Nanobody side chains at the surface of a Pseudomonas anti-sigma factor antagonist

A glutamate on one of the target's helices sits in the middle of this site, ringed by nanobody side chains. Beside it lie a hydrophobic patch and the edge of a β-strand. No binder described here has been made or assayed, so structures and binding effects alike are predictions.

The target, a Pseudomonas anti-sigma factor antagonist or possibly one domain of it: MSPMTYFLNDALVVNLDGELDAKSVHDLRPCFEELADAGKSVVLDMSEVSFIDSSGIGAIVFLYKRLVARQFSVSVIGLRPQPRELFMMLRINKTIACHDNLKAFLGRQAHKVAV

The starting nanobody: DVQLVESGGGLVQAGGSLRVSCAASGRSINDFNMGWFRQAPGKEREFVAAITASSGLRYYADSVKGRFTISRDSAKNTVYLQMNSLKPEDTAVYYCAAGRDRSIEYIDEPGFYDYWGQGTQVTVSS

Predicted structure:
Amino acid sequence: MSPMTYFLNDALVVNLDGELDAKSVHDLRPCFEELADAGKSVVLDMSEVSFIDSSGIGAIVFLYKRLVARQFSVSVIGLRPQPRELFMMLRINKTIACHDNLKAFLGRQAHKVAV
Amino acid sequence: DVQLVESGGGLVQAGGSLRVSCAASGRSINDFNMGWFRQAPGKEREFVAAITASSGLRYYADSVKGRFTISRDSAKNTVYLQMNSLKPEDTAVYYCAAGRDRSIEYIDEPGFYDYWGQGTQVTVSS
């Protein structure tokens, strides 16, 4: 099942769920390729994601690199314990903005990291 | 060269559910980005939901997220909009649209859709 997205101001919010592993990333890749060409910044809502591995991280980094090259951003909200630990261990949080929730994201939009 | 016919509209109480359908003929719905729009009296036509031809990614207006679900059945060449937790402000004529342009940047813009149905009335009473 493709993820649900919705428009919020100038961004797309993408609701992810379940596990982001090699199997699910294979099914998600066409969606991320489409999002990379959307012409809008993307917020990945990971509040329902229970697990992520290196394949999932790779997919998110792919999206990030594609959007940043077109001067759009990727942000992540709602990291649960396991995904949060992996982001910190791999220092993904130093590259990709992470916020507790959508409200926190909206309050911090003016502080986007310049590339 | 695709014809779209909506059906399933009607009167429903607030909090209720309704499913509207968009039957396509002439060409496959898989060739198009398929969208639902709605128009209430005195208002501009507004985006409700869309499903893309390429990835099947589903897009929603903020006002309907979590309540409405777009889907498609390729075997029946039909797109559906399942509407749950209906509110009086959901009252409108609902239109199905098909767009040949695969770009998703303007998927919420009615001007980027080439083919339209005649609409089906949904009325939500309080």
């Amino acid at each position: 099942m493709s993820p649900m997205t919705y428009f919020l101001n100038d961004a797309l919010v993408v609701n992810l769920d379940g596990e982001l592993d090699a199997k699910s990333v294979h099914d998600l890749r066409p969606c991320f390729e489409e999002l990379a060409d959307a012409g809008k910044s993307v917020v990945l809502d990971m509040s329902e994601v229970s697990f992520i591995d290196s394949s999932g991280i790779g997919a998110i980094v792919f999206l990030y690199k594609r959007l940043v090259a077109r001067q759009f951003s990727v942000s992540v909200i709602g990291l649960r314990p396991q995904p949060r630990e992996l982001f910190m261990m791999l220092r993904i949080n130093k590259t990709i903005a992470c916020h507790d929730n959508l409200k926190a994201f909206l309050g911090r939009q003016a502080h986007k990291v310049a590339v | 060269d695709v014809q779209l016919v909506e059906s399933g509209g009607g009167l429903v109480q607030a909090g209720g559910s309704l499913r509207v359908s968009c039957a396509a003929s002439g060409r496959s719905i898989n060739d198009f980005n398929m969208g639902w729009f709605r128009q209430a009296p005195g208002k501009e036509r507004e985006f409700v939901a869309a499903i893309t031809a390429s990835s099947g990614l589903r897009y929603y207006a903020d006002s309907v997220k979590g309540r409405f679900t777009i889907s498609r059945d390729s075997a029946k060449n039909t797109v559906y909009l399942q509407m749950n937790s209906l509110k009086p402000e959901d009252t409108a004529v609902y239109y199905c649209a098909a767009g040949r342009d695969r770009s998703i940047e303007y998927i919420d813009e009615p001007g980027f859709y080439d083919y339209w149905g005649q609409g089906t009335q949904v009325t939500v009473s309080s």

Numbering is sequential along each chain and follows no antibody scheme. The glutamate is target E34, which the binder surrounds with T52, S54 and S55 of CDR2 and I104 of CDR3. Binder R58 and framework Y60 pair their backbones with the target strand at T5 and F7, while framework F47 rests on the F7 ring. Each round applies its swaps to the incumbent, the best design so far, initially the starting nanobody.

1. R58P+Y59S, both in CDR2, scores below the incumbent. Binder R58 hydrogen-bonds to the backbone of target S2 and T5, and binder Y59 lies against target T5, F7 and L12. The variant has no reliable pose. Proline lacks the amide hydrogen used in strand pairing and serine covers little hydrophobic surface, so either could be responsible.

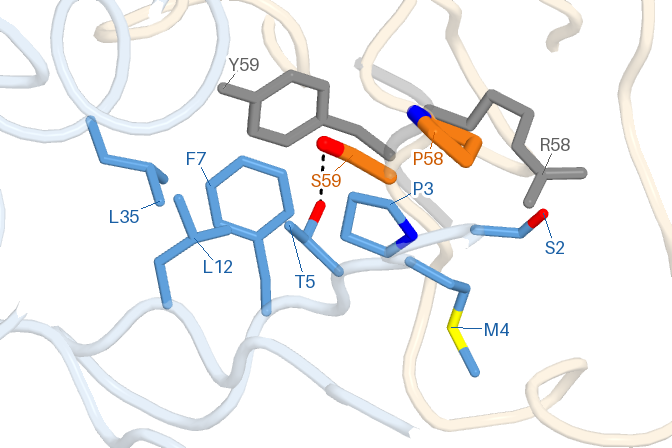
R58P+Y59S near target S2, T5, F7 and L12, with old side chains gray, new ones orange and target residues blue. Each close-up shows one of several predicted models, with close polar atoms joined by dashes; the text goes by what most predictions agree on, which may be fewer bonds.

2. With R58S alone, predicted affinity is lower, and the binder's placement is again uncertain. Serine can make the same backbone bonds as arginine, which suggests that the long, basic side chain itself contributes beside the target's N-terminus.

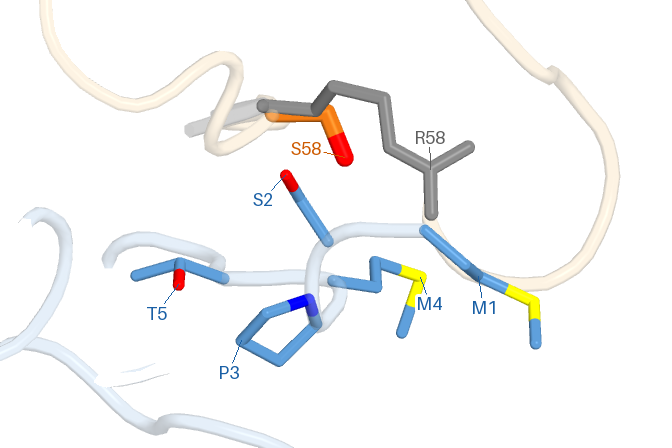
R58S beside target residues M1 to T5.

3. L57P+R58Q, in CDR2, scores far below the incumbent. Binder L57 normally covers target P3, C31 and L35, between the N-terminus and the helix. Proline would shorten that reach and constrain the backbone, while glutamine removes the neighboring charge. With no dependable pose, both explanations remain conjecture.

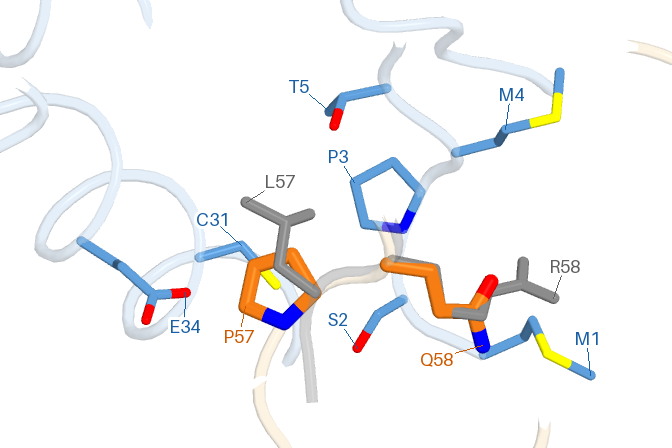
L57P+R58Q laid onto the incumbent's pose, near target P3, T5, C31 and E34.

4. S54V+R58V, also in CDR2, lowers predicted affinity sharply. Valine cannot reproduce the hydroxyl bond from binder S54 to target E34, or the arginine's reach toward target S2. The complex is too uncertain to show which loss matters more.

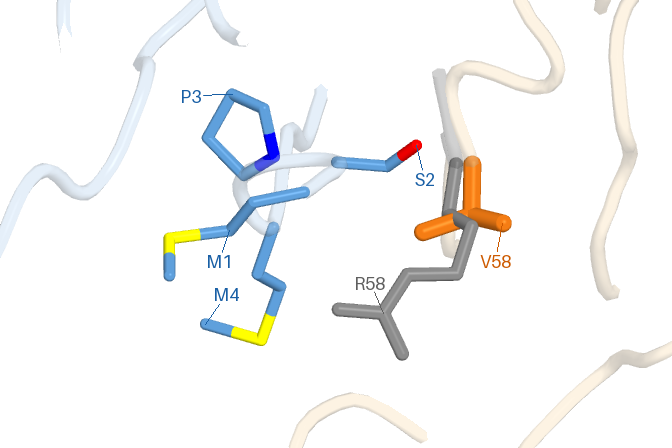
R58V beside target residues M1 to M4.

5. The CDR2 pair G56V+R58F scores below the incumbent. Binder G56 only grazes target S2, but glycine permits turns that a branched residue resists. Phenylalanine, meanwhile, keeps the bulk of arginine without its charge. No trustworthy pose emerges to distinguish these effects.

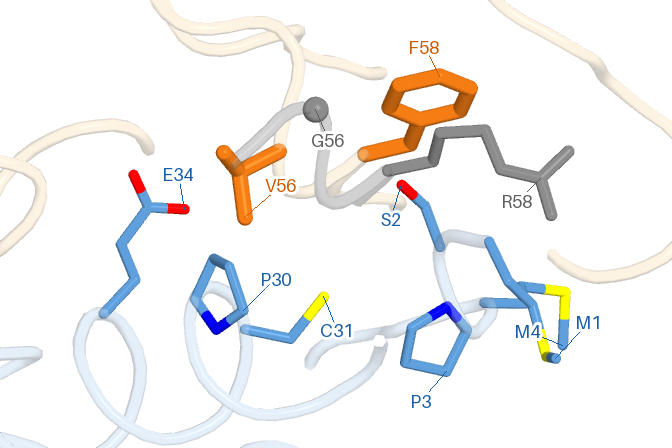
G56V+R58F near target S2, P3, P30, C31 and E34.

6. L57I+I104V, spanning CDR2 and CDR3, scores level with the incumbent and is not retained. Binder I57 keeps target C31 and L35 and trades P3 for E34. Binder V104 touches target E34 and A38 as isoleucine did, and binder Y59 gains a hydrogen bond to E34. These conservative swaps appear to preserve the hydrophobic cover.

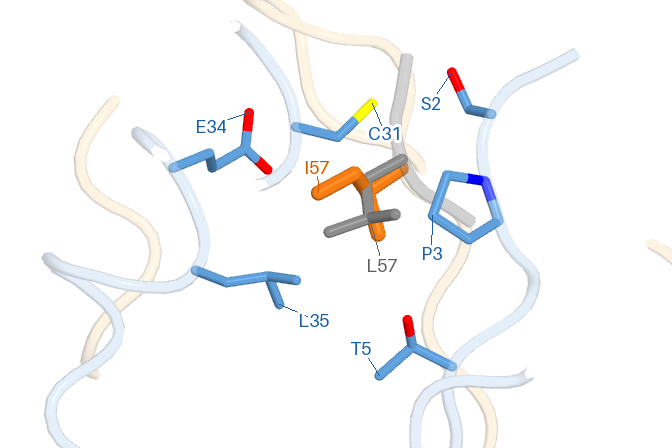
L57I among target P3, C31, E34 and L35.

7. Predicted affinity is much lower with G56A alone. The added methyl group leaves the binder without a settled pose, although the glycine hardly met target S2. Lost contacts explain little here, and more probably the CDR2 turn needs glycine's backbone freedom or small size.

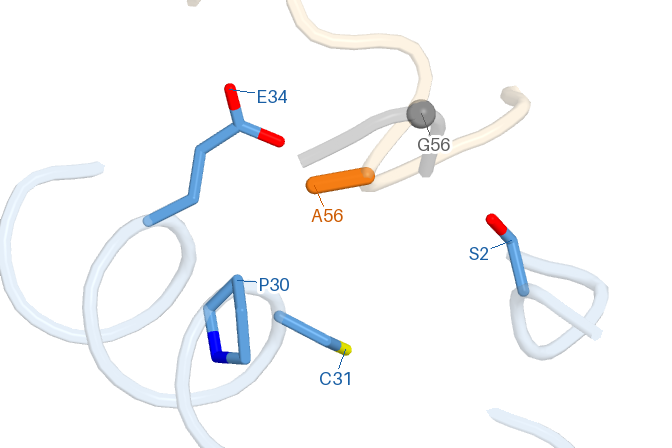
G56A near target S2, P30, C31 and E34.

8. S54R, in CDR2, scores far above the incumbent and replaces it. The serine's hydrogen bond to target E34 disappears, but arginine lies along that glutamate and reaches target D37 to form a salt bridge. The backbone of binder G56 also gains a bond to target S2. A long, positive side chain plausibly suits this acidic helix face better than a short hydroxyl.

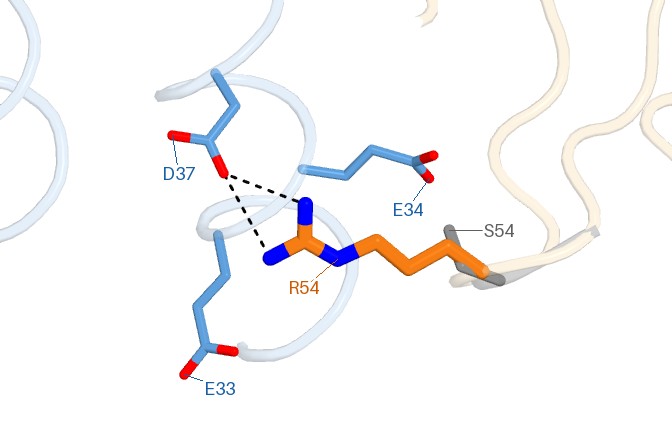
S54R beside target E33, E34 and D37.

9. D108P, in CDR3, leaves predicted affinity essentially unchanged, and the S54R design stands. Proline rests on target F7 as aspartate did, suggesting that this contact needs no charge. The bond from binder Y59 to target E34 appears again, with no net benefit.

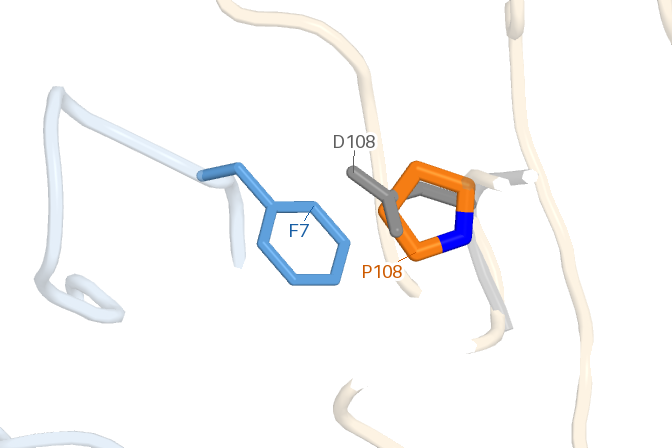
D108P against target F7.

10. S55A+R58V, in CDR2, scores well below the incumbent. Binder A55 keeps its backbone bond to target E34 and its packing on P30, C31 and E34, but has no hydroxyl to offer the glutamate. Binder V58 still pairs with target T5 but loses the bond to S2. Either loss could account for the drop.

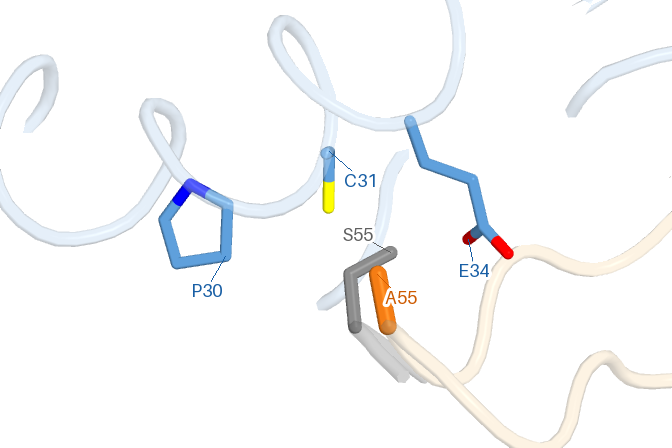
S55A beside target P30, C31 and E34.

11. For G56P+I107E, in CDR2 and CDR3, predicted affinity is far lower. Proline stiffens the turn where binder G56 bonded to target S2, and glutamate puts a charge where binder I107 met the ring of target F7. Both seem ill suited, although the variant's position cannot be modelled with confidence.

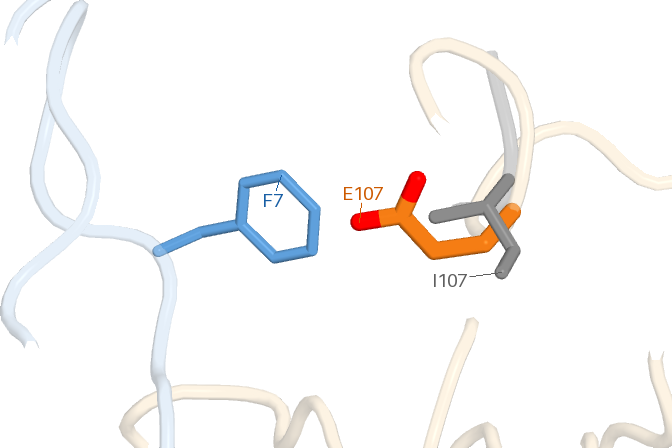
I107E laid onto the incumbent's pose, beside target F7.

12. S55T+I104V, in CDR2 and CDR3, scores above the incumbent and is carried forward with S54R. Binder T55 keeps the side-chain bond to target E34 and adds a methyl group to a position facing P30 and C31. Its backbone now bonds to target S2, which binder G56 and R58 release. Binder V104 retains target E34 and A38. Elsewhere, binder Y59 reaches target L35, and binder E105 touches target A38 and forms a salt bridge with target R70. The fit may be snugger, but neither swap can be credited alone.

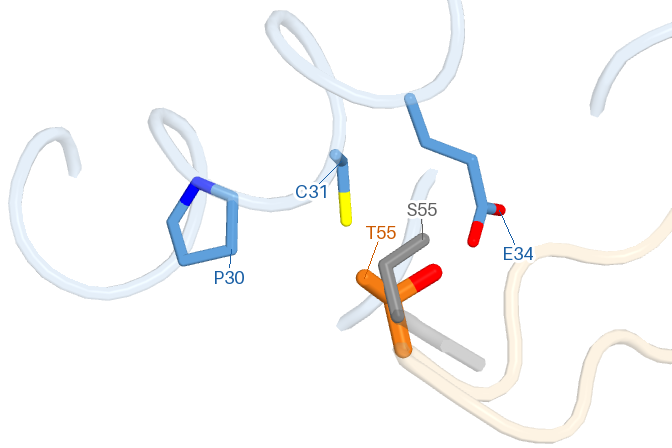
S55T beside target P30, C31 and E34.

13. R58T+V104I, in CDR2 and CDR3, gives a lower predicted affinity. Binder T58 still pairs with target T5, and the restored I104 still touches target E34 and A38. These unchanged contacts do not explain the decline, though it fits the earlier results with uncharged residues at binder position 58.

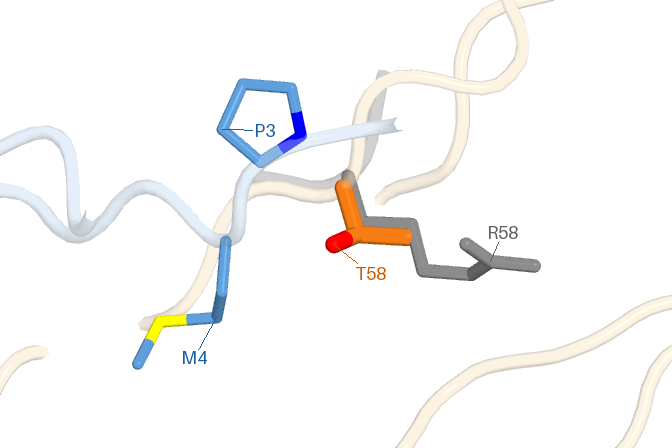
R58T near target P3 and M4.

14. Predicted affinity is higher with R58K+E105R, in CDR2 and CDR3, and both swaps join the incumbent. Binder K58 stays long and basic and keeps the pairing with target T5. Binder R105 gives up the salt bridge to target R70 and only skims target D37, A38 and G39, while binder Y59 gains a bond to target E34. A charge reversal near the acidic helix may help at a distance, but its effect is not isolated.

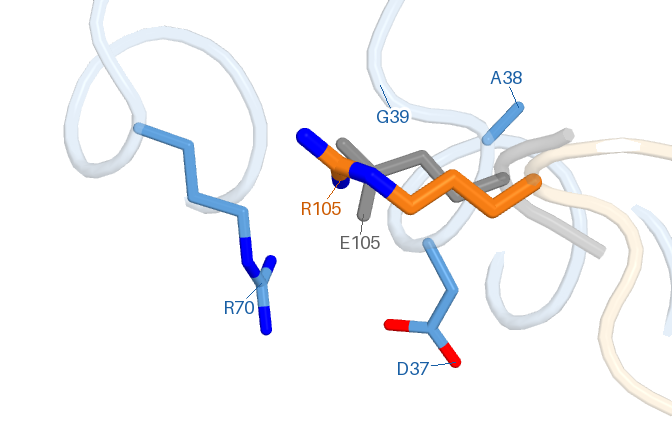
E105R near target D37, A38, G39 and R70.

15. L57R+Y59M, in CDR2, scores far below the incumbent. Binder L57 and Y59 together cover the patch formed by target P3, F7, L12, C31 and L35. Arginine would bring charge into this nonpolar area, and methionine lacks both the ring and the hydroxyl that bonds to target E34. The pose is unresolved, so these causes are inferred.

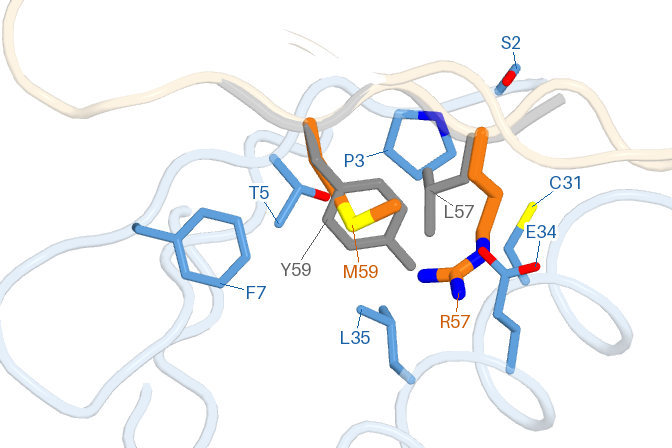
L57R+Y59M laid onto the incumbent's pose, near target P3, F7, C31, E34 and L35.

16. Y59H+I107M, in CDR2 and CDR3, brings a steep fall in predicted affinity. Binder H59 keeps target T5, F7 and L12 and hydrogen-bonds to T5, but no longer reaches E34 or L35. Binder M107 loses steady contact with target F7, and binder L57 trades target E34 for T5. The new contacts along the strand apparently fail to make up for those lost.

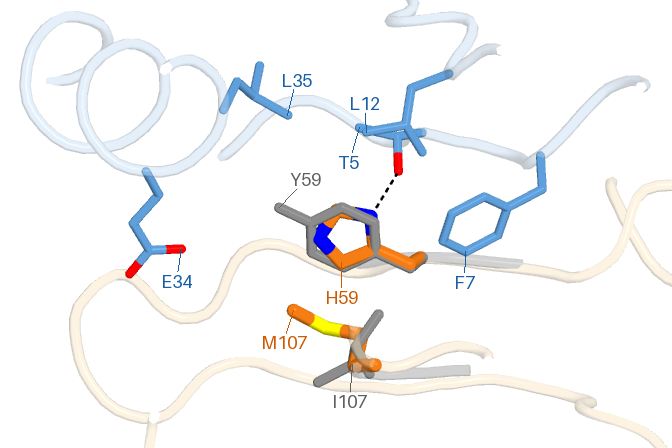
Y59H+I107M near target T5, F7, L12, E34 and L35.

17. T55N, in CDR2, scores far below the incumbent. Binder N55 still hydrogen-bonds to target E34 and adds bonds to target S2 and the P30 backbone, yet stops packing against C31 and E34. Binder Y59 loses target E34 and L35, and binder V104 loses E34. The larger, more polar amide seems to disturb the close fit along the helix.

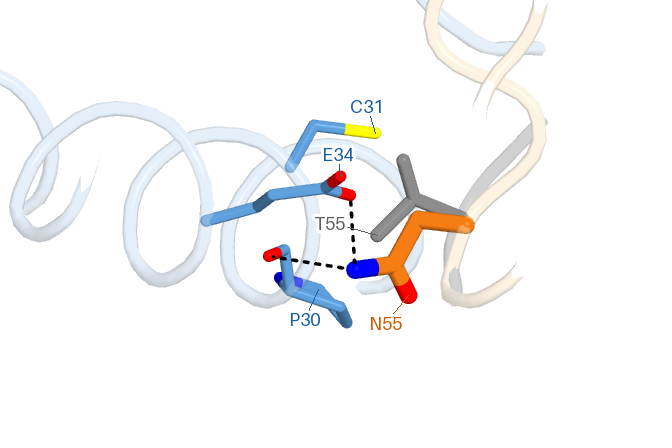
T55N beside target P30, C31 and E34.

The best design is that of round 14, carrying S54R+S55T+R58K+I104V+E105R. It scores far above the starting nanobody, and its interface is predicted with confidence.

Its sequence: DVQLVESGGGLVQAGGSLRVSCAASGRSINDFNMGWFRQAPGKEREFVAAITARTGLKYYADSVKGRFTISRDSAKNTVYLQMNSLKPEDTAVYYCAAGRDRSVRYIDEPGFYDYWGQGTQVTVSS

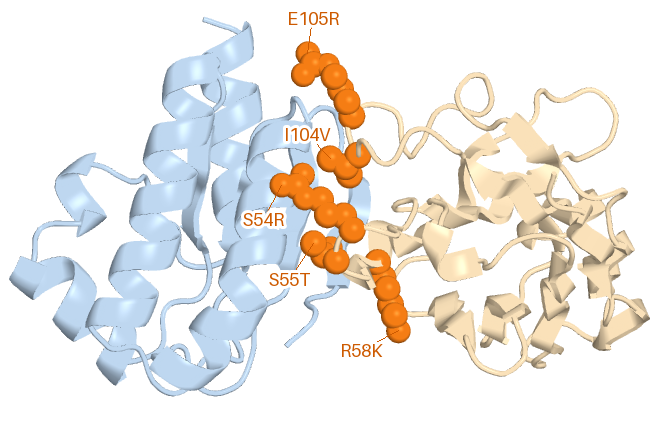
The final complex, with the target pale blue, the binder pale orange and side chains that differ from the start as orange spheres.

On the target's acidic helix, the predictions favor arginine at binder position 54, reaching target D37, the clearest gain from a single swap. They favor small hydroxyl residues around target E34, with threonine at binder positions 52 and 55, and valine or isoleucine at 104 against target A38. Arginine at binder position 105 is compatible, though its own contribution is unknown.

Along the strand, the favored designs pair binder positions 58 and 60 with target T5 and F7, and keep lysine or arginine at 58. They cover the hydrophobic patch with leucine or isoleucine at binder position 57 and tyrosine at 59, and hold binder F47 and I107 against target F7. Position 108 accepts aspartate or proline.

The predictions argue against replacing binder G56, placing asparagine at 55 or putting uncharged residues at 58. With less certainty, since these swaps came in pairs, they also disfavor proline or arginine at 57, charge at 107, and the loss of tyrosine at 59.